User: A phenylalanine sits among leucines and alanines on a largely helical face of the bacterial ribonuclease VapC. What does a minibinder need to fit there?

Target: MRAIDTNVVVRFLTGDDPVQAQASRAVIAAGDIFIATTVLLETEWVLRSGYGFEASRIGAAMRALAGLAGVTVEEPMVLARALDWHEAGMDFADALHLSKTTGCEVFLTFDRRLAKAAEALAPIKVESP

Starting binder: SLTEFTIELIAMLINGLPPDDGFEKWVKENEDLIEELANNTDDPFKKASYEMFLEVFEEAKKR

This is the structural model for those sequences.
């Protein structure tokens, strides 16, 4: 498998640099692609903070990317849960962090907004330290 | 191919672009296949993509 970095993903999704977008599309279309969870985390941040895209569009694009033939994501079920919670309104980084803790008894945080969102959406217990 | 049109779907979704005539024609010609794939895949990401093809097509029919 061939791993791609955040910039390859961003160029593929946005098309904002025509030359790099064409190269990125050719690489991804050839298949045998691996995308790490940390790359997907950074991609969401870049698209939201750097490009100003709406959360629903970012989430839909990431689901479709993860479903492409010839693309393998590092932790598909972690990602699927995180995208579900993100679609329901949870910050994507928080959703990924929480989704990766399925084997843990509790998630400890000072973030009251995250704790409130998790109470409504996630099965894991969320508490203040 | 399905892969090529999925790549076009991704670009349309992130950039907020309407579907072109080629996309609509392809979805119409393959609607039964896309529905079968959506109903029979265990991959939640592929399932979501197939359902989205159908949603974009249904919205295009309202135009």

Model: That residue is target Phe12, which meets Ile7 and Ile10 on the binder's first helix. From the third helix, binder Phe45 reaches a neighbouring patch. All structures and outcomes here are computed, by predicting each complex and assessing its interface, rather than measured.

User: What does Trp26Glu do in the binder's second helix?

Model: It ranks worse than the starting design, our initial reference. Neither side chain keeps contact with the target, but the first helix's contacts shift. Replacing a large aromatic with a charge may disturb the binder's own packing.

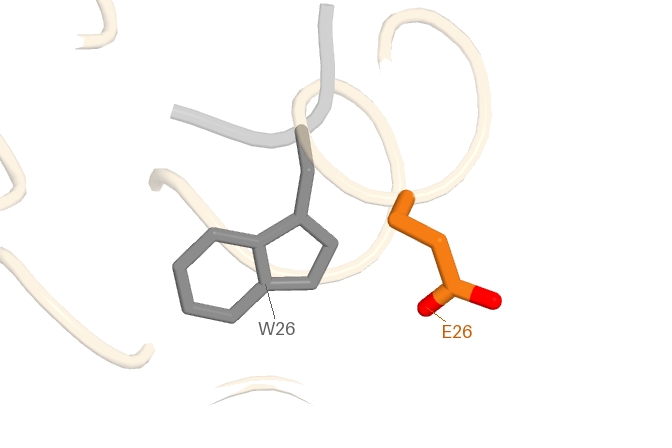
Trp26Glu, with the old side chain gray and the new one orange; target residues, blue in other close-ups, are too distant to appear. These views use one predicted model apiece and draw its polar contacts as dashes; the text counts only contacts that most of the models share.

User: And Asn15Gln, at the end of the first helix?

Model: The modelled interface deteriorates. Asparagine only grazes the target, whereas glutamine hydrogen-bonds to target Phe12's backbone and rests against Thr14 and Gly15. However, binder Ile10 loses target Phe12 and Leu65, so the new contacts may come at the expense of hydrophobic packing.

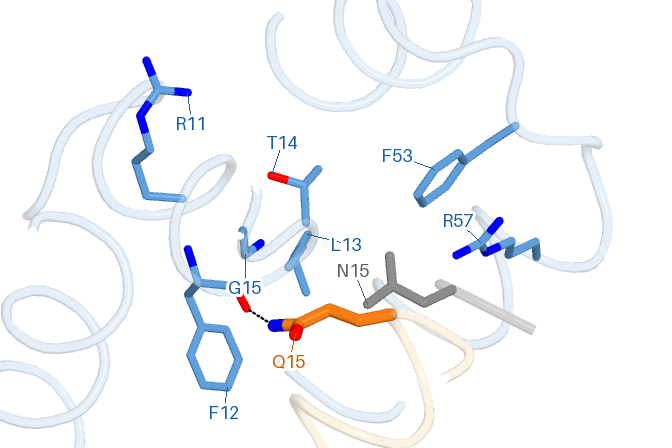
Asn15Gln with target residues including Phe12, Thr14, Gly15 and Arg57.

User: How does Met52Ile fare in the third helix?

Model: This variant ranks worse. Neither residue touches the target consistently, and the contacts offer no explanation.

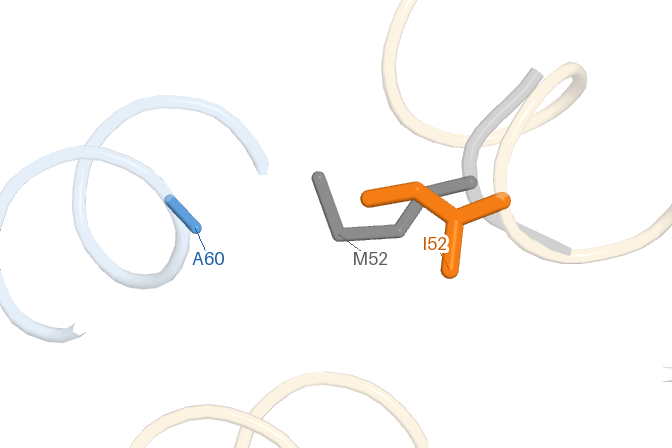
Met52Ile with target Ala60.

User: What about Ile10Met in the first helix?

Model: It ranks worse than the reference. Isoleucine nestles against target Phe12, Ala64 and Leu65, while the variant cannot be placed reliably. A flexible, unbranched chain may fit this hydrophobic patch less well.

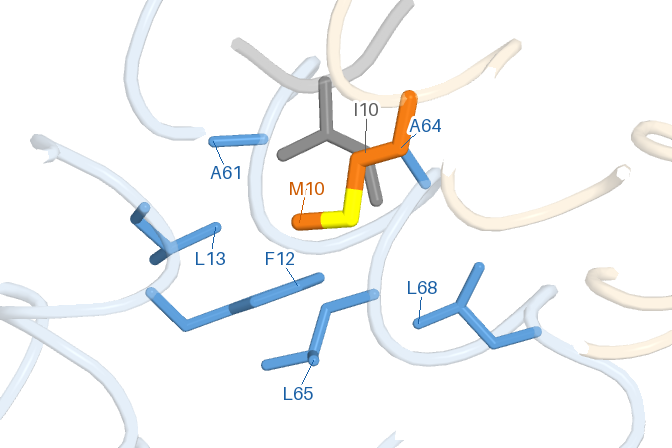
Ile10Met with target Phe12, Ala64, Leu65 and their neighbours.

User: And Phe45Met in the third helix?

Model: The modelled interface deteriorates sharply. The ring lies against target Arg63, Ala66, Pro76, Leu79 and Ala80. With methionine the binder's placement is uncertain, suggesting that this patch prefers a broad, rigid side chain.

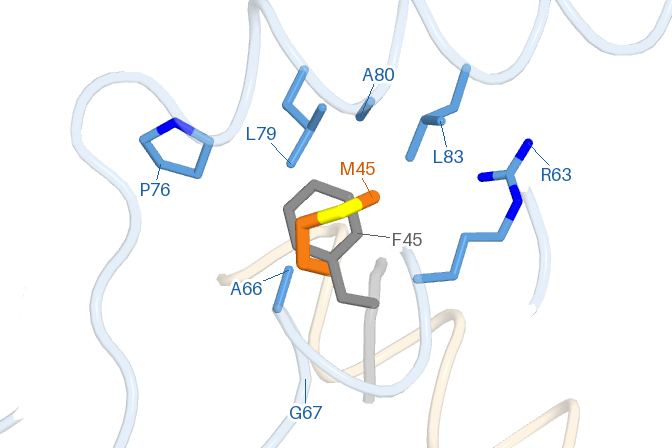
Phe45Met with target residues including Arg63, Pro76 and Leu79.

User: What happens with Ala11Leu in the first helix?

Model: It ranks far better and becomes the reference. Alanine hardly reaches target Leu13 and Arg25, whereas leucine settles against that Leu13. The longer side chain probably fills a hydrophobic gap.

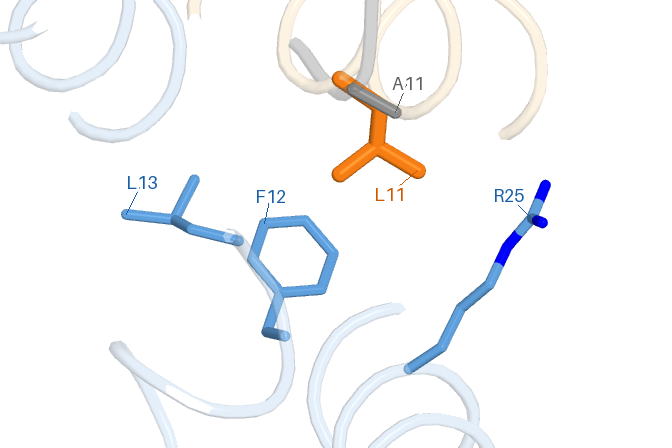
Ala11Leu with target Phe12, Leu13 and Arg25.

User: How about Leu13Tyr on the same binder helix?

Model: That variant ranks far worse. Leucine rests on target Ala60, which tyrosine only brushes. Backbone hydrogen bonds appear elsewhere, but binder Thr6 loses target Leu68, and binder Ile10 loses target Phe12 and Leu65. The bulky ring may shift the helix.

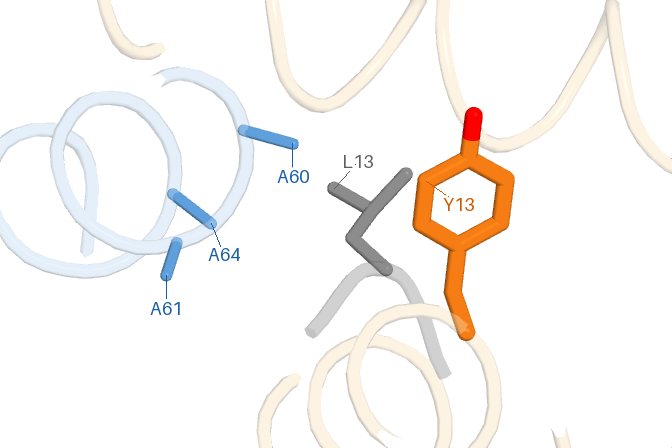
Leu13Tyr with target Ala60, Ala61 and Ala64.

User: And Thr6Lys, earlier in that helix?

Model: The modelled interface deteriorates greatly. Threonine touches target Leu68, while the lysine variant has no dependable placement. A long, charged chain may be ill suited to this nonpolar surface.

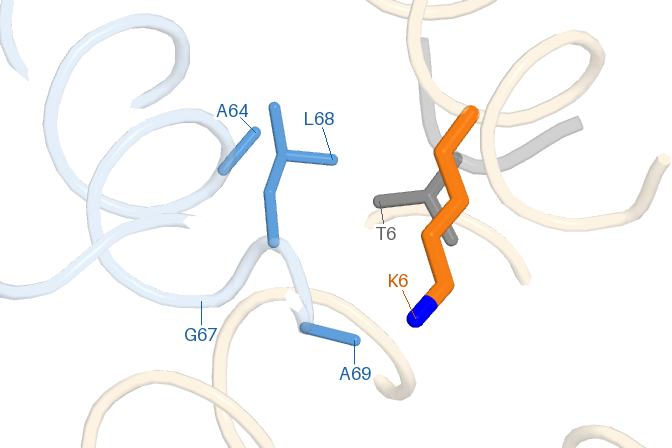
Thr6Lys with target Ala64, Gly67, Leu68 and Ala69.

User: What does Thr3Lys do near the binder's amino terminus?

Model: The modelled interface improves, and the mutation joins Ala11Leu in the reference. Threonine only skims the target. Lysine lies against target Ala29 and Ala69 and hydrogen-bonds to the Ala29 backbone. Carbonyls near a helix's end often lack partners, which may make this a good place for an amino group.

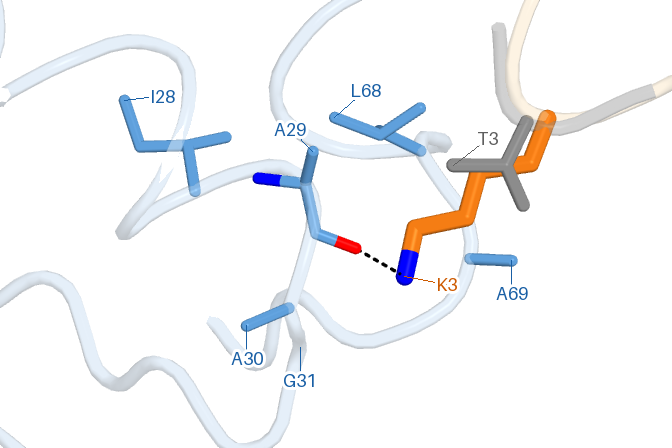
Thr3Lys with target residues including Ala29, Gly31 and Ala69.

User: What about Ile10Phe?

Model: It ranks far worse. In the reference, isoleucine touches target Phe12, Ala64, Leu65 and now Leu68. With phenylalanine the predicted arrangement is unreliable, perhaps because the ring is too broad for that space.

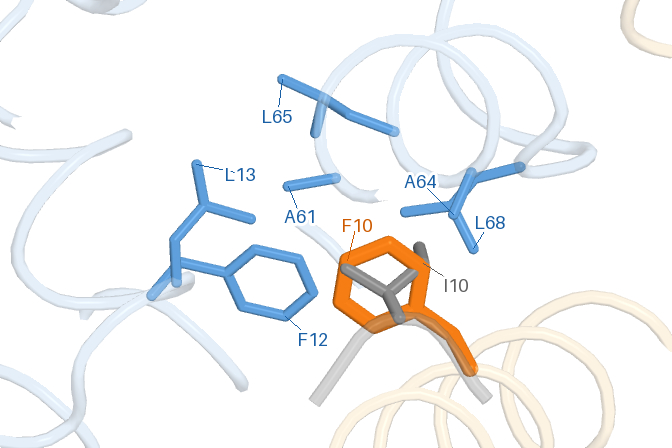
Ile10Phe with target residues including Phe12, Ala64, Leu65 and Leu68.

User: And Lys3Met?

Model: The modelled interface deteriorates markedly. Methionine keeps target Ala69 but loses both the packing and the hydrogen bond at Ala29, and binder Ile14 loses target Ile58. Since methionine is also long, lysine's advantage probably involves its amino group.

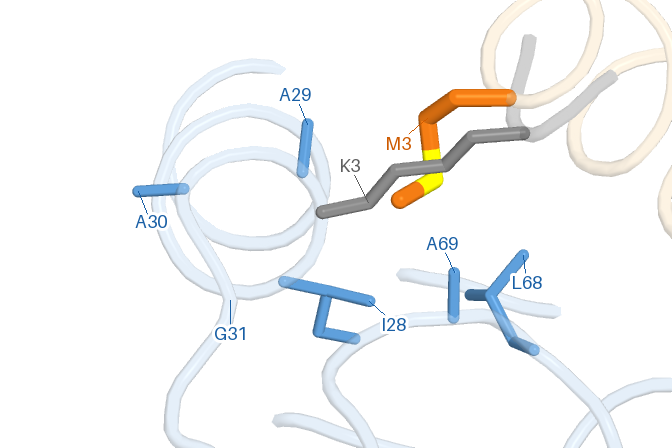
Lys3Met with target Ala29, Ala69 and their neighbours.

User: How does Met52Ile fare on the present reference?

Model: Here it ranks better, and it is kept alongside Thr3Lys/Ala11Leu. Neither side chain has a lasting target contact, and binder Ile14 loses its packing against target Arg57, so the contacts do not explain the gain. The same mutation ranks worse on the starting design, suggesting an indirect effect that depends on the surrounding sequence.

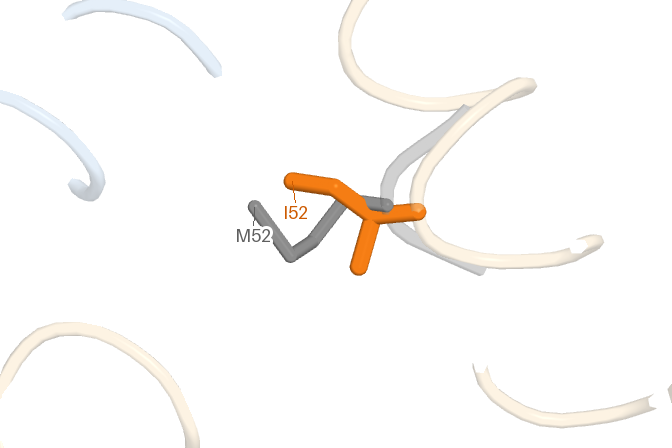
Met52Ile, with no target residue near enough to be drawn.

User: What happens with Ile10Trp?

Model: This variant ranks far worse. Isoleucine's fit among target Phe12, Ala64, Leu65 and Leu68 gives way to an uncertain placement. Taken with methionine and phenylalanine, this suggests that shape matters here as well as hydrophobicity.

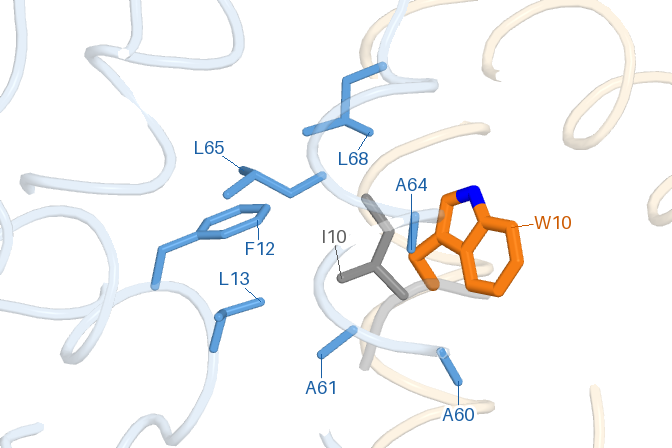
Ile10Trp with target Phe12, Ala64, Leu65, Leu68 and nearby residues.

User: And Leu13Ala on the binder?

Model: The modelled interface deteriorates substantially. Leucine covers target Ala60, whereas the alanine variant yields no trustworthy arrangement. A lone methyl group is plausibly too short to bridge to so small a partner.

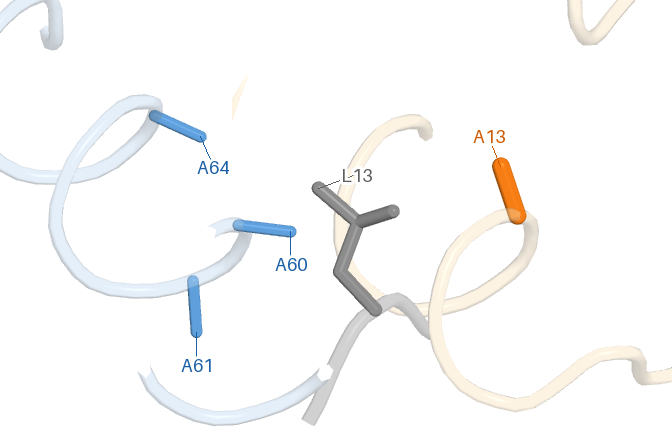
Leu13Ala laid onto the reference's pose, with target Ala60, Ala61 and Ala64.

User: What does Gly16Asn do in the loop after the first helix?

Model: It ranks far worse. Asparagine leans on target Arg57, which glycine scarcely reaches, so the contacts do not account for the result. Glycine allows unusual backbone angles, and the loop may depend on that freedom.

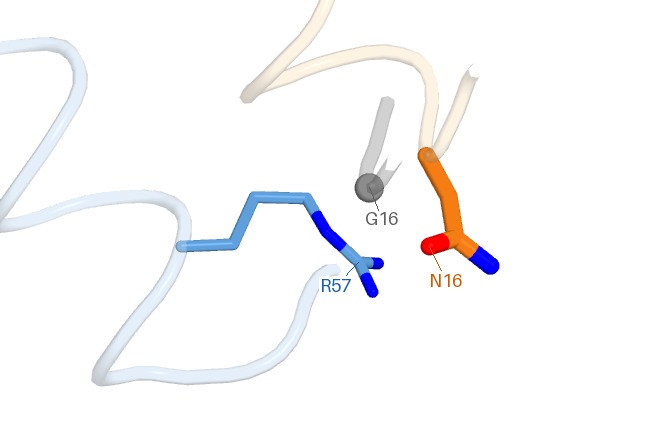
Gly16Asn with target Arg57.

User: How about Leu13Gln on the binder?

Model: Against the reference, it ranks far worse. Both side chains touch target Ala60, so the difference may be chemical: a polar amide gives up water to lie against a methyl group that cannot hydrogen-bond with it.

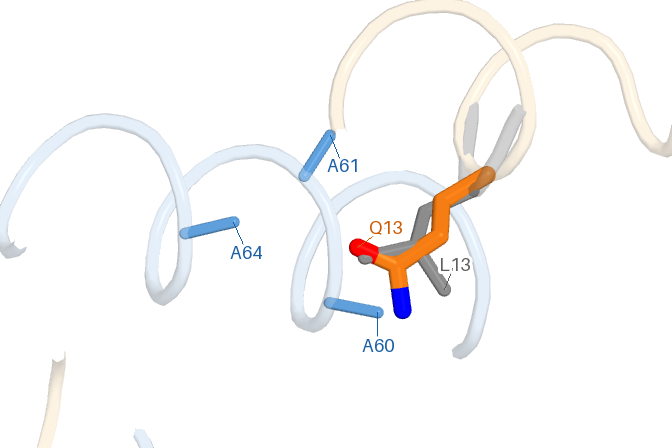
Leu13Gln with target Ala60, Ala61 and Ala64.

User: And Ser49Trp in the third helix?

Model: The modelled interface deteriorates severely. Serine just grazes target Ala64, and with tryptophan the binder's position is doubtful. There may be no room for an indole ring.

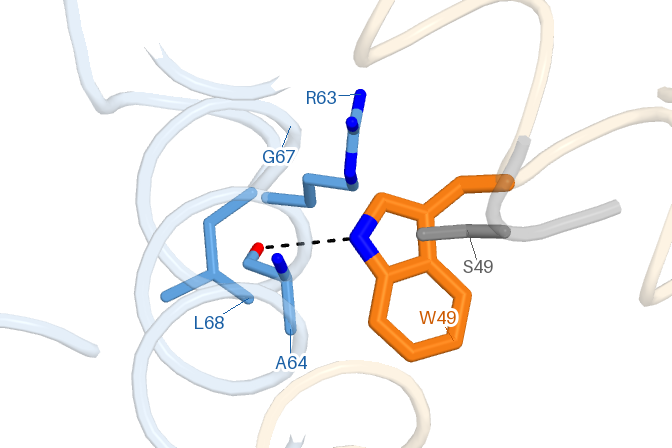
Ser49Trp with target Arg63, Ala64, Gly67 and Leu68.

User: What does Phe45Met do on the present reference?

Model: Again it ranks far worse. Methionine reaches the same target residues as the ring: Arg63, Ala66, Pro76, Leu79, Ala80 and Leu83. Binder Pro44 and Ser49 gain contacts, but binder Lys46 loses its hydrogen bond to target Gly67's backbone. Both comparisons suggest that the ring fills this patch more snugly.

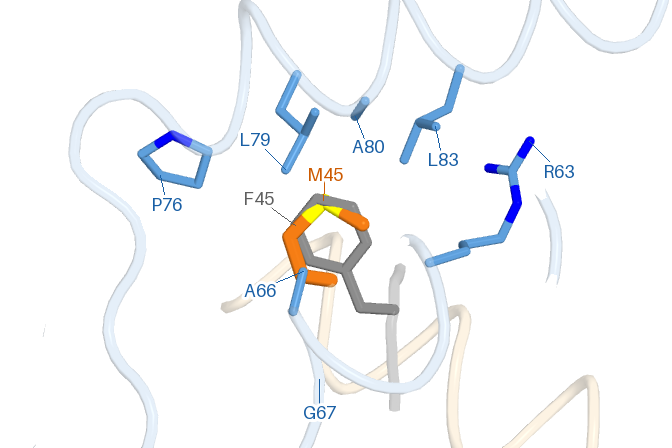
Phe45Met with target residues including Arg63, Gly67, Leu79 and Leu83.

User: Which design is best overall?

Model: Thr3Lys/Ala11Leu/Met52Ile ranks far better than the start. Its interface is predicted with confidence, though whether it really binds is unknown.

Final binder: SLKEFTIELILMLINGLPPDDGFEKWVKENEDLIEELANNTDDPFKKASYEIFLEVFEEAKKR

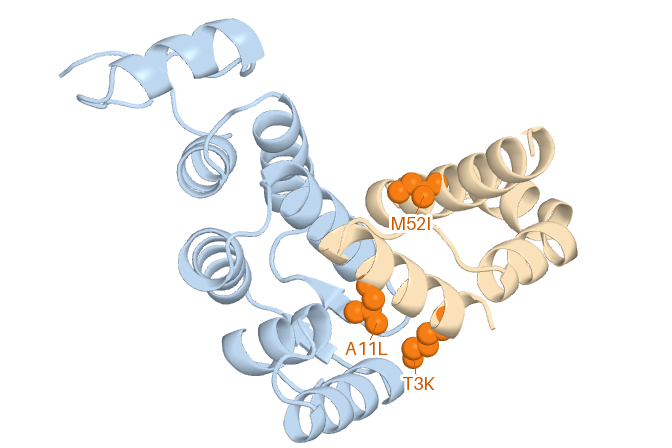
The final complex, with the target pale blue, the binder pale orange and the side chains that differ from the start as orange spheres.

User: So what does this target want from a binder?

Model: The predictions favor a hydrophobic stripe along the binder's first helix. Binder Ile7 and Ile10 cover target Phe12 and Leu68, binder Leu11 reaches target Leu13, and binder Leu13 covers target Ala60. Binder Ile14 meets target Phe53, Ile58 and Ala61, although it and Ile7 are untested by mutation.

They also favor an aromatic ring at binder position 45, against the patch around target Leu79, and a long hydrogen-bond donor at position 3, reaching target Ala29's backbone. Binder Lys46 makes a similar bond to target Gly67, while Ile52 helps only in the version already carrying Lys3 and Leu11.

On the binder, the predictions disfavor methionine or large aromatics at position 10, and alanine, glutamine or tyrosine at position 13. They also argue against lysine at position 6, tryptophan at position 49, asparagine in place of Gly16 and glutamate in place of Trp26. Added contacts alone are not enough: the favored side chains match the size and polarity of the surface they face.